The target is a phosphohydrolase from Bacillales, and the chain shown may be one domain of it. The binder is a nanobody of 119 residues. Every structure and every binding effect described here is computed; none has been measured in a laboratory. Both chains are numbered sequentially from their first residue.

Target sequence: MKKWDGSAAVVIKEGRLLMVRAKGSSAWSIPSGGIEDNETAKAACCREVWEETGYRVKVESSLFVKKAVKENYDVTTYYFMCTYIGGTIRYHDPDGLIEEVDWKSKEQLHTIELLYPEDAEMLQELLSNEASLY

Starting design: QVKLQESGGGLVQPGESLTLSCAVSVRPRSISEFGWYRQAPGKQREMVASIEGSGKTNYLDSVKGRFTVSRDNTKNTVKLQMNSLKPEDTAIYYCNADRFKFYREYHYWGQGTQVTVSS

Co-folded model of the target and the binder:
């Protein structure tokens, strides 16, 4: 069983959630990726947002840790609440895997296919809390 | 895109050594596993050596004690040290890298480098 440790970024701006969709997939997810050697989970979180979207973010808080077993991997993912602080859409993804970046409304989140369906309830709850400020 | 380029192959005599290098276009630390594979004419490609992100190594039984896989600490290269080479080691050697993302493995291959051990 291989180990994989990663970070995922919940980025909400004006009541909308930052999401990405990989090439060859109809499913959407929040930005995420592997933690590299000598890299903190928070640093990886920010780096993955930048690589996948071109946006810069700041980590505000830890949300939770998700554990899963998938494809002979023991997966641990650290989820963070983040704030957008700059940047424009530009792909810096070394794998070239990202096809689309979008800001999804709460209503859209109910209709799109999620790559990680287990995240749906948490993401909708977080969007509801942030959307109440606008 | 991840790109891999092997070098260091050549023609050697039995008992000699070669070092293969694989230049990687992304930081090697973002790779879940590097592997060296070989394919002789008329045979299936076989794994020779691998190194995981954790540093765990795996070897084909016939090369254990003779071959060593390593990652350069500057992290743009992966190497295969081949000692005590035998004619049976003659093959095209391929560098492979596996990335895990989106709950899937993505596999990347180099174009290969020829190693020939003559007698």
């Amino acid at each position: 069983m291989k180990k994989w440790d990663g970070s995922a970024a919940v980025v909400i701006k004006e009541g909308r959630l930052l999401m990405v969709r990989a090439k060859g997939s109809s499913a959407w997810s929040i930005p995420s990726g592997g933690i590299e050697d000598n890299e903190t989970a928070k640093a990886a979180c920010c780096r993955e947002v930048w690589e996948e979207t071109g946006y810069r973010v700041k980590v505000e808080s830890s949300l939770f840790v998700k554990k899963a077993v998938k494809e002979n991997y023991d997966v641990t993912t650290y989820y963070f609440m983040c704030t957008y602080i700059g940047g424009t859409i530009r792909y810096h993804d070394p794998d070239g895997l990202i096809e689309e970046v979008d800001w999804k409304s709460k209503e859209q989140l109910h209709t799109i296919e999620l790559l990680y369906p287990e995240d749906a309830e948490m993401l909708q709850e977080l969007l509801s809390n942030e959307a109440s400020l606008y | 895109q991840v790109k891999l380029q092997e070098s260091g192959g050549g023609l050697v005599q039995p008992g000699e050594s070669l070092t293969l290098s694989c230049a990687v276009s992304v930081r090697p630390r973002s790779i879940s596993e590097f592997g060296w594979y070989r394919q002789a004419p008329g045979k299936q490609r076989e794994m020779v050596a691998s190194i995981e992100g954790s540093g765990k190594t795996n070897y084909l039984d016939s090369v254990k004690g003779r071959f060593t896989v390593s990652r350069d600490n500057t992290k743009n290269t992966v190497k295969l040290q081949m000692n005590s080479l035998k004619p049976e080691d003659t093959a095209i050697y391929y560098c492979n890298a596996d990335r895990f993302k989106f709950y899937r493995e993505y596999h990347y291959w180099g174009q290969g480098t020829q190693v020939t051990v003559s007698s």

In its modelled pose, the starting nanobody reaches the target mainly through its first and third binding loops, CDR1 and CDR3. In CDR1, the binder's Arg27 forms salt bridges with target Glu36 and Glu51, and its Glu33 pairs with target Lys2. In CDR3, Phe100 lies against target Trp4, Tyr73 and Val75, while Phe102 sits among target Ala22, Leu97, Ile98 and Leu115. Nearby, Lys101 pairs with target Glu48 and Glu52. Each round below tries one or two changes on the working design, which is the best one so far.

The first round tries Phe102Arg/Tyr108Ala, both in CDR3. For this variant, predicted affinity for the target relative to the working design falls, so neither change is kept. Phe102 fills a greasy patch; Arg102 keeps Ala22 and Leu115, gains a hydrogen bond to target Ser29, and loses Leu97 and Ile98. Tyr108 only grazes target Asp95 and Leu97, and Ala108 reaches nothing. A charged side chain probably suits that patch poorly, though the two changes can't be separated.

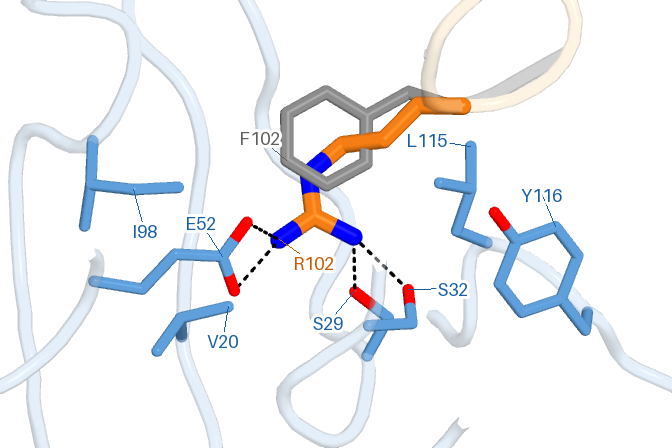
Phe102Arg in close-up, with the old side chain in gray, the new one in orange and target residues, including Ser29, Ile98 and Leu115, in blue. Here and below, any dashes link polar atoms that lie close in one sampled model; the discussion ignores those that don't recur across predictions.

The next round changes one CDR3 residue, Phe100Tyr. This variant binds the target worse, probably, and the working design stands. Phe100 lies against target Trp4, Tyr73 and Val75, and its backbone hydrogen-bonds to Trp4. Tyr100 keeps every one of these contacts, so they don't explain the predicted loss. The only chemical difference is an added hydroxyl group.

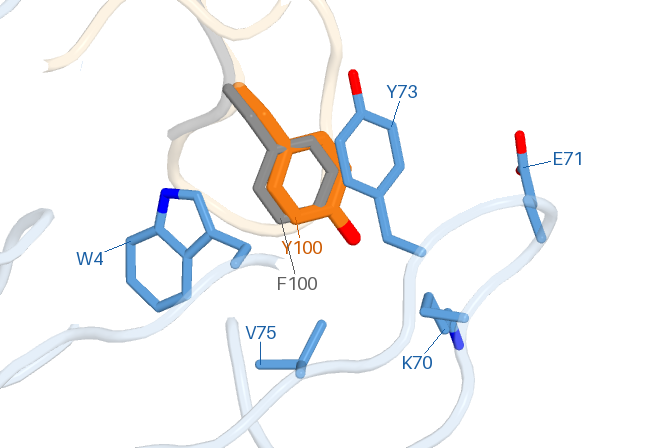
Phe100Tyr beside target Trp4, Tyr73 and Val75.

Now CDR1 takes a single change, Arg29Gln. The variant behaves, in prediction, as an improved binder, and Gln29 joins the working design. Arg29 lies along target Glu36 and Asp37 without a clear salt bridge to either; Gln29 touches only Glu36. The neighboring Ser32 also loses its hydrogen bond and its contact with target Tyr73. With fewer contacts than before, the model gives no visible reason for the gain.

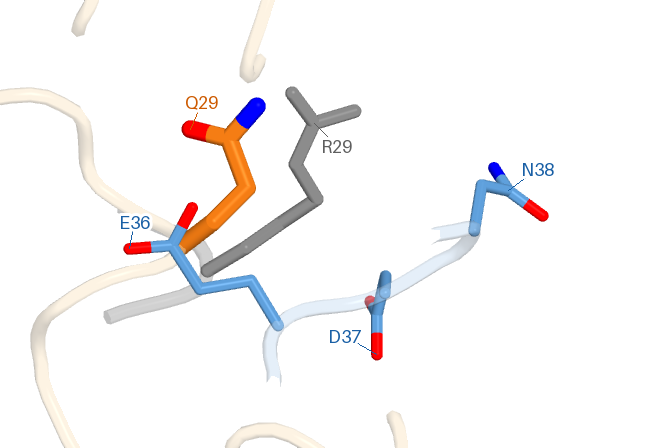
Arg29Gln near target Glu36 and Asp37.

Tyr103Asp comes next, in CDR3. For this variant, affinity for the target relative to the working design is predicted to stay level, and Tyr103 remains. Tyr103 rests against target Lys70, Val75 and Tyr116. Asp103 gives up Val75 but forms a salt bridge with Lys70, an opposite charge that may make up for the lost aromatic bulk.

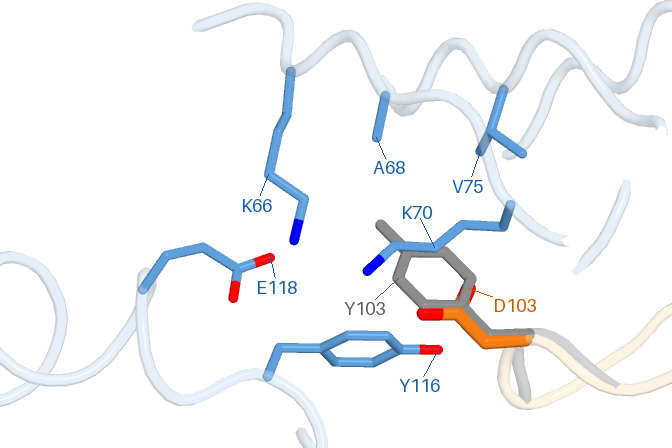
Tyr103Asp near target Lys70, Val75 and Tyr116.

The following round pairs Arg27Ser in CDR1 with Tyr108Met in CDR3. The variant binds the target worse, probably, and is set aside. Arg27 bridges target Glu36 and Glu51, while Ser27 makes no lasting contact. Tyr108, now hydrogen-bonded to target Asp95, becomes a Met108 that just brushes it. Losing a positive charge beside two acids is a likely contributor, but the pair doesn't isolate it.

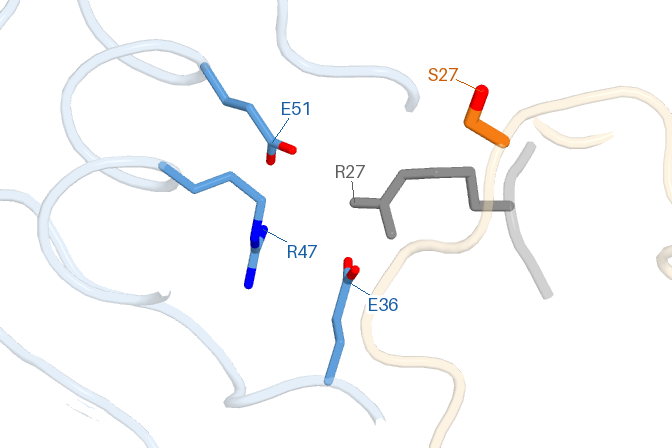
Arg27Ser near target Glu36, Arg47 and Glu51.

Phe100Met/Tyr108Lys changes two CDR3 positions. The variant behaves, in prediction, as a badly compromised binder, and the working design is unchanged. Met100 keeps the backbone hydrogen bond to target Trp4 and still touches Trp4 and Tyr73, but loses Val75. Lys108 loses the hydrogen bond that Tyr108 made to Asp95. Met's lack of an aromatic ring may matter here, though either change could be responsible.

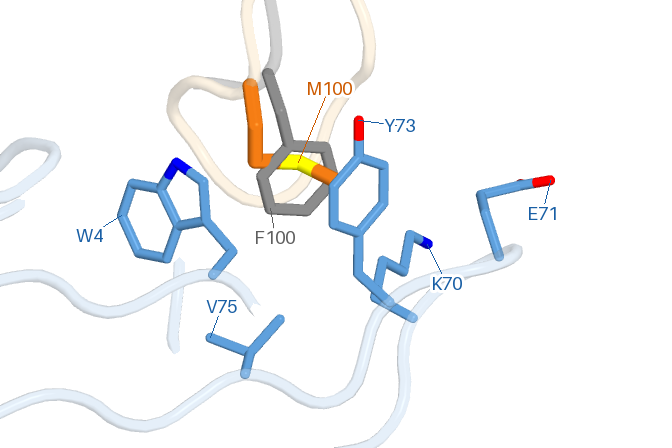
Phe100Met near target Trp4, Tyr73 and Val75.

Another CDR3 pair follows, Phe100His/Phe102His. For this variant, predicted affinity for the target relative to the working design falls steeply, and both phenylalanines stay. They cover hydrophobic ground, Phe100 near target Trp4 and Val75, Phe102 near Ala22, Leu97, Ile98 and Leu115. The modelled complex is too uncertain to say what either histidine touches. Histidine is more polar than phenylalanine, which may suit these surfaces less.

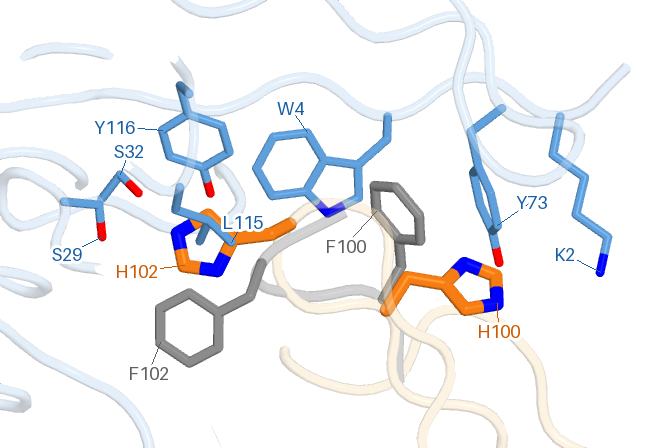
Phe100His/Phe102His laid onto the earlier design's pose, near target Trp4, Tyr73 and Leu115.

Ser30Met/Tyr103Asn joins a CDR1 change to a CDR3 one. The variant binds the target much better, probably, and both changes enter the working design. Ser30 only skims target Glu36, whereas Met30 lies against Pro94 and Asp95. Asn103 keeps Tyr103's contacts with Lys70 and Tyr116 but not Val75. The binder's Ser32 regains contact with Tyr73, while Glu105 loses its hydrogen bond there. Met30's larger nonpolar surface is a plausible source of the gain, but the pair leaves the credit undivided.

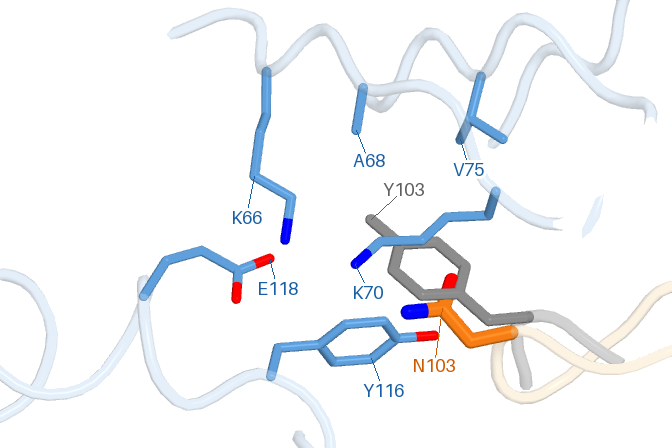
Tyr103Asn near target Lys70, Val75 and Tyr116.

In Arg27Lys/Lys101Arg, two basic residues are exchanged for other basic ones. The variant behaves, in prediction, as a compromised binder, and neither change is kept. Lys27 holds its salt bridge with target Glu36 but loses the one with Glu51. Arg101 keeps target Glu52, drops Glu48 and picks up Asp93 and Asp95. Positive charge alone therefore seems insufficient; how it is placed probably counts too.

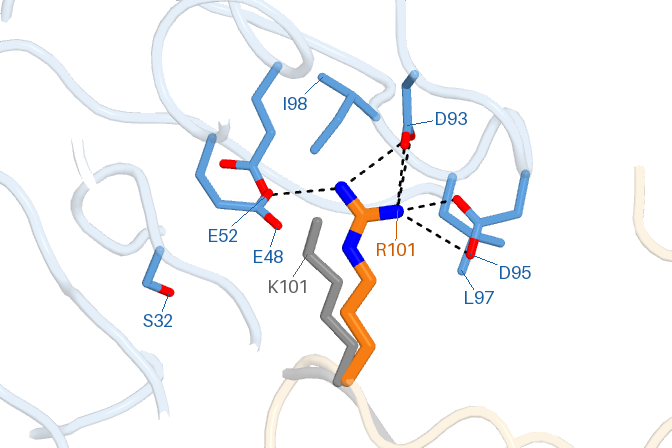
Lys101Arg near target Glu48, Glu52, Asp93 and Asp95.

Asn103His/Arg104Tyr alters neighboring CDR3 residues. For this variant, affinity for the target relative to the working design is predicted to stay level, so the original pair remains. His103 touches Lys70 and Tyr116, just as Asn103 does. Arg104 has no lasting contact with the target, and Tyr104 adds only a faint one with Glu71. With so little altered at either position, a level result is unsurprising.

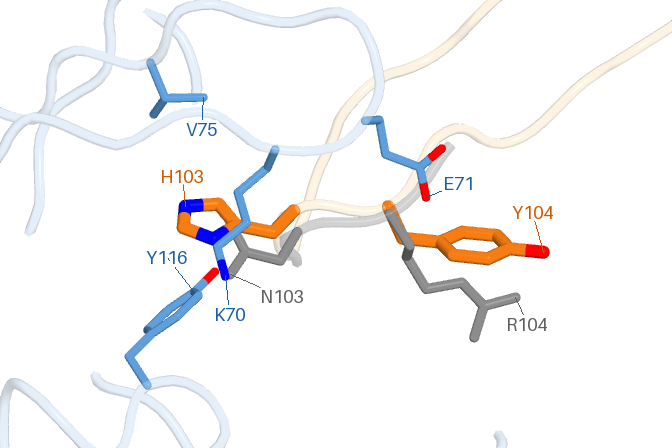
Asn103His/Arg104Tyr near target Lys70, Glu71 and Tyr116.

Arg27Pro/Phe102Trp changes CDR1 and CDR3 together. The variant binds the target much worse, probably, and is dropped. Arg27 pairs with target Glu36 and Glu51, and Phe102 occupies the patch formed by Ala22, Leu97, Ile98 and Leu115. The model is too unsure of the new complex to show what replaces those contacts. Proline cannot supply arginine's charge, which may be part of the problem, but Trp102 is equally open to blame.

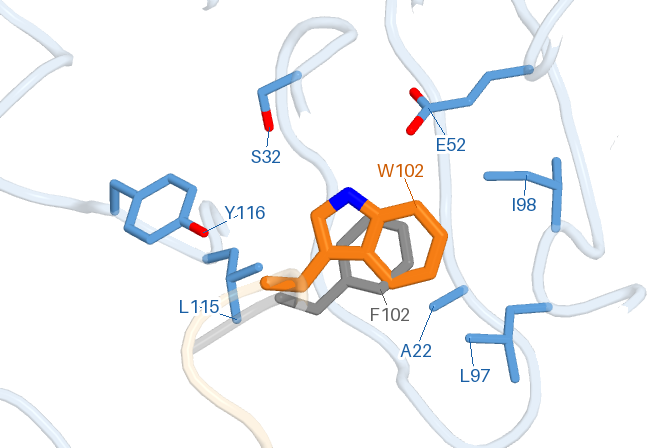
Phe102Trp near target Ala22, Leu97, Ile98 and Leu115.

Phe102Ile/Asn103Asp again changes adjacent CDR3 residues. The variant behaves, in prediction, as a compromised binder, and the working design holds. Ile102 touches only Leu115, where Phe102 also reaches Ala22, Leu97 and Ile98. Asp103 keeps Asn103's contacts with Lys70 and Tyr116. Isoleucine is smaller than phenylalanine and probably fills the patch less completely, though the pairing leaves some doubt.

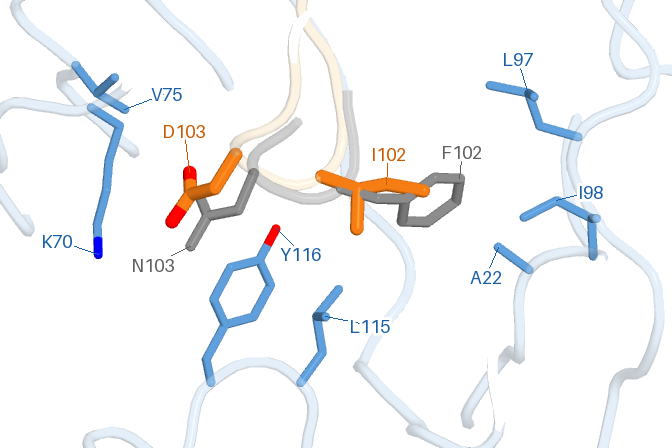
Phe102Ile/Asn103Asp near target Ala22, Lys70, Leu115 and Tyr116.

Ser32Ala in CDR1 is tried with Glu105Phe in CDR3. For this variant, predicted affinity for the target relative to the working design rises, and both changes are carried forward. Ala32 still touches target Tyr73. Glu105 sits close to target Glu71, a like charge; Phe105 keeps the contacts with Glu71 and Tyr73 without that charge. The binder's Lys101 also gains a hydrogen bond to the backbone of target Ser32, while Asp98 loses its salt bridge with Lys2. Relief of repulsion at position 105 may help, but Ala32 could contribute too.

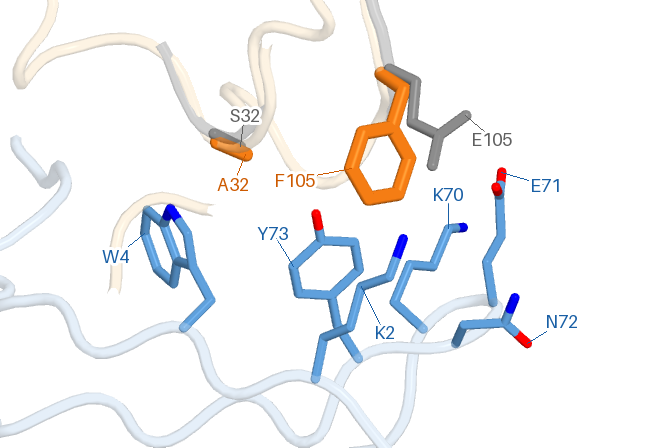
Ser32Ala/Glu105Phe near target Lys2, Glu71 and Tyr73.

Arg27His/Phe105Ser returns to two positions already seen. The variant binds the target worse, probably, and is not kept. His27 retains contact with target Glu36 and hydrogen-bonds to it, but the salt bridges with Glu36 and Glu51 are gone. Ser105 only lightly meets Glu71 and Tyr73, which Phe105 covers. Weaker charge pairing and a smaller side chain could each cost affinity.

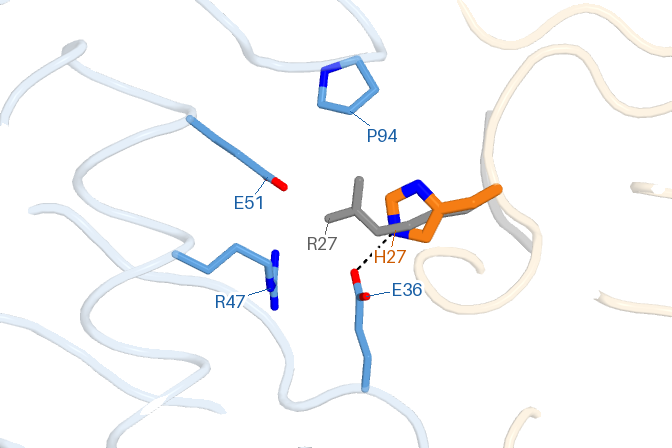
Arg27His near target Glu36, Glu51 and Pro94.

Phe100Tyr/Asn103Asp combines two CDR3 changes. The variant behaves, in prediction, as a binder equivalent to the working design, which therefore stays as it is. Tyr100 keeps Phe100's contacts with Trp4, Lys70 and Val75. Asp103 keeps the backbone hydrogen bonds to Lys70 and Tyr116 and adds a salt bridge with Lys70. That new charge pairing might offset a cost at position 100, but the pair can't show it.

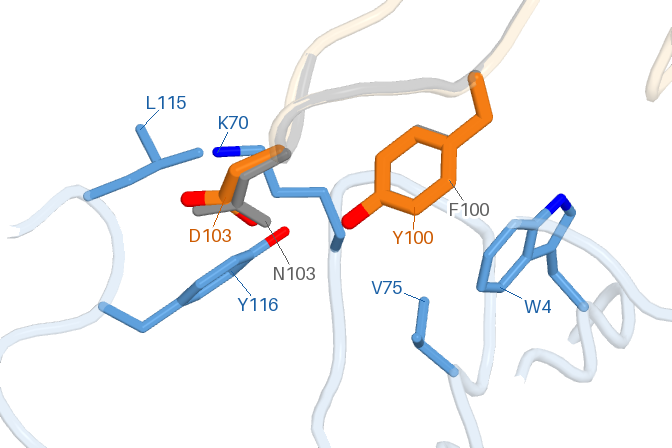
Phe100Tyr/Asn103Asp near target Trp4, Lys70, Val75 and Tyr116.

Arg27Ser/Phe105Trp spans CDR1 and CDR3. For this variant, predicted affinity for the target relative to the working design falls sharply, and neither change survives. Ser27 loses all of Arg27's contacts with target Glu36 and Glu51. Trp105 still lies against Glu71 and Tyr73, as Phe105 does. The missing charge at position 27 is the more visible loss, though the larger Trp105 may also do harm.

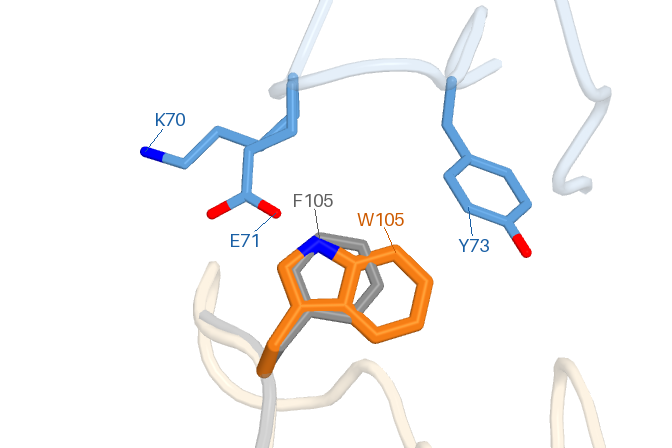
Phe105Trp near target Lys70, Glu71 and Tyr73.

Glu52Arg/Phe105Tyr brings in a CDR2 position. The variant binds the target worse, probably, and the working design is retained. The binder's Glu52 lies against target Lys2; Arg52 stays there but sets a positive charge beside another. Tyr105 keeps Phe105's contacts with Glu71 and Tyr73, while Lys101 loses its hydrogen bond to the backbone of target Ser32. Repulsion at Lys2 is a reasonable suspect, not a proven one.

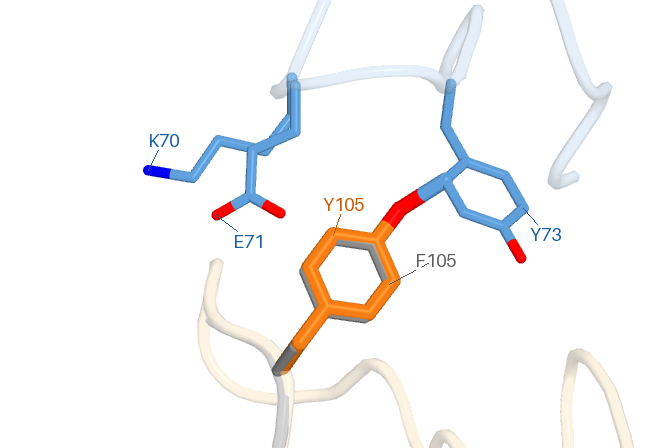
Phe105Tyr near target Lys70, Glu71 and Tyr73.

The best design overall is therefore the one reached with Ser32Ala/Glu105Phe. It also carries Arg29Gln, Ser30Met and Tyr103Asn, and is predicted to bind far better than the starting nanobody.

Final design: QVKLQESGGGLVQPGESLTLSCAVSVRPQMIAEFGWYRQAPGKQREMVASIEGSGKTNYLDSVKGRFTVSRDNTKNTVKLQMNSLKPEDTAIYYCNADRFKFNRFYHYWGQGTQVTVSS

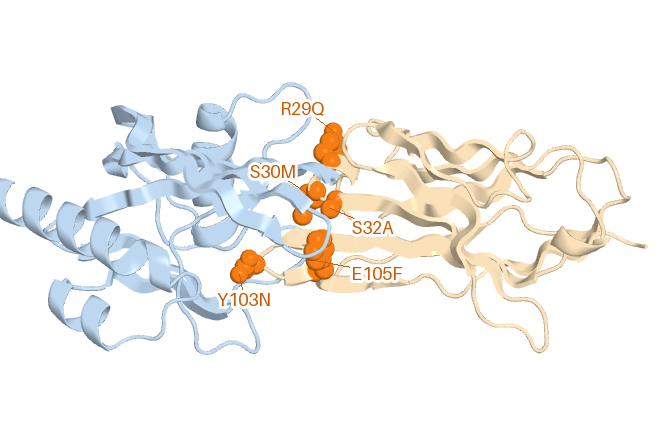
The whole final complex, with the target in pale blue, the binder in pale orange and the side chains that differ from the start as orange spheres.

Taken together, the predictions favor a binder that matches this target's acidic and greasy areas separately. At position 27, arginine faces target Glu36 and Glu51; serine, lysine, histidine and proline all do worse there, though always alongside another change. Lys101 serves target Glu48 and Glu52, and its one replacement, arginine, also comes in a losing pair.

Position 102 wants phenylalanine against Ala22, Ile98 and Leu115: arginine, histidine, tryptophan and isoleucine all appear in losing pairs. Position 100 favors an aromatic, nonpolar side chain near Trp4 and Val75. Tyrosine alone is predicted to cost affinity there, yet it comes out level when paired with Asp103. Position 103 is more forgiving, with tyrosine, asparagine, aspartate and histidine all tolerated in at least one setting.

Among the gains, only Arg29Gln is tested alone. Met30 against Pro94 and Asp95, and Phe105 against Glu71 and Tyr73, look useful but arrive with partners. Serine, tryptophan and tyrosine at 105 all sit in losing pairs, so phenylalanine is the safer choice. What to avoid, on this evidence, is giving up the positive charge facing Glu36 and Glu51, putting polar or poorly fitting side chains in the patch around Leu115, and, more tentatively, placing like charges beside Glu71 or Lys2.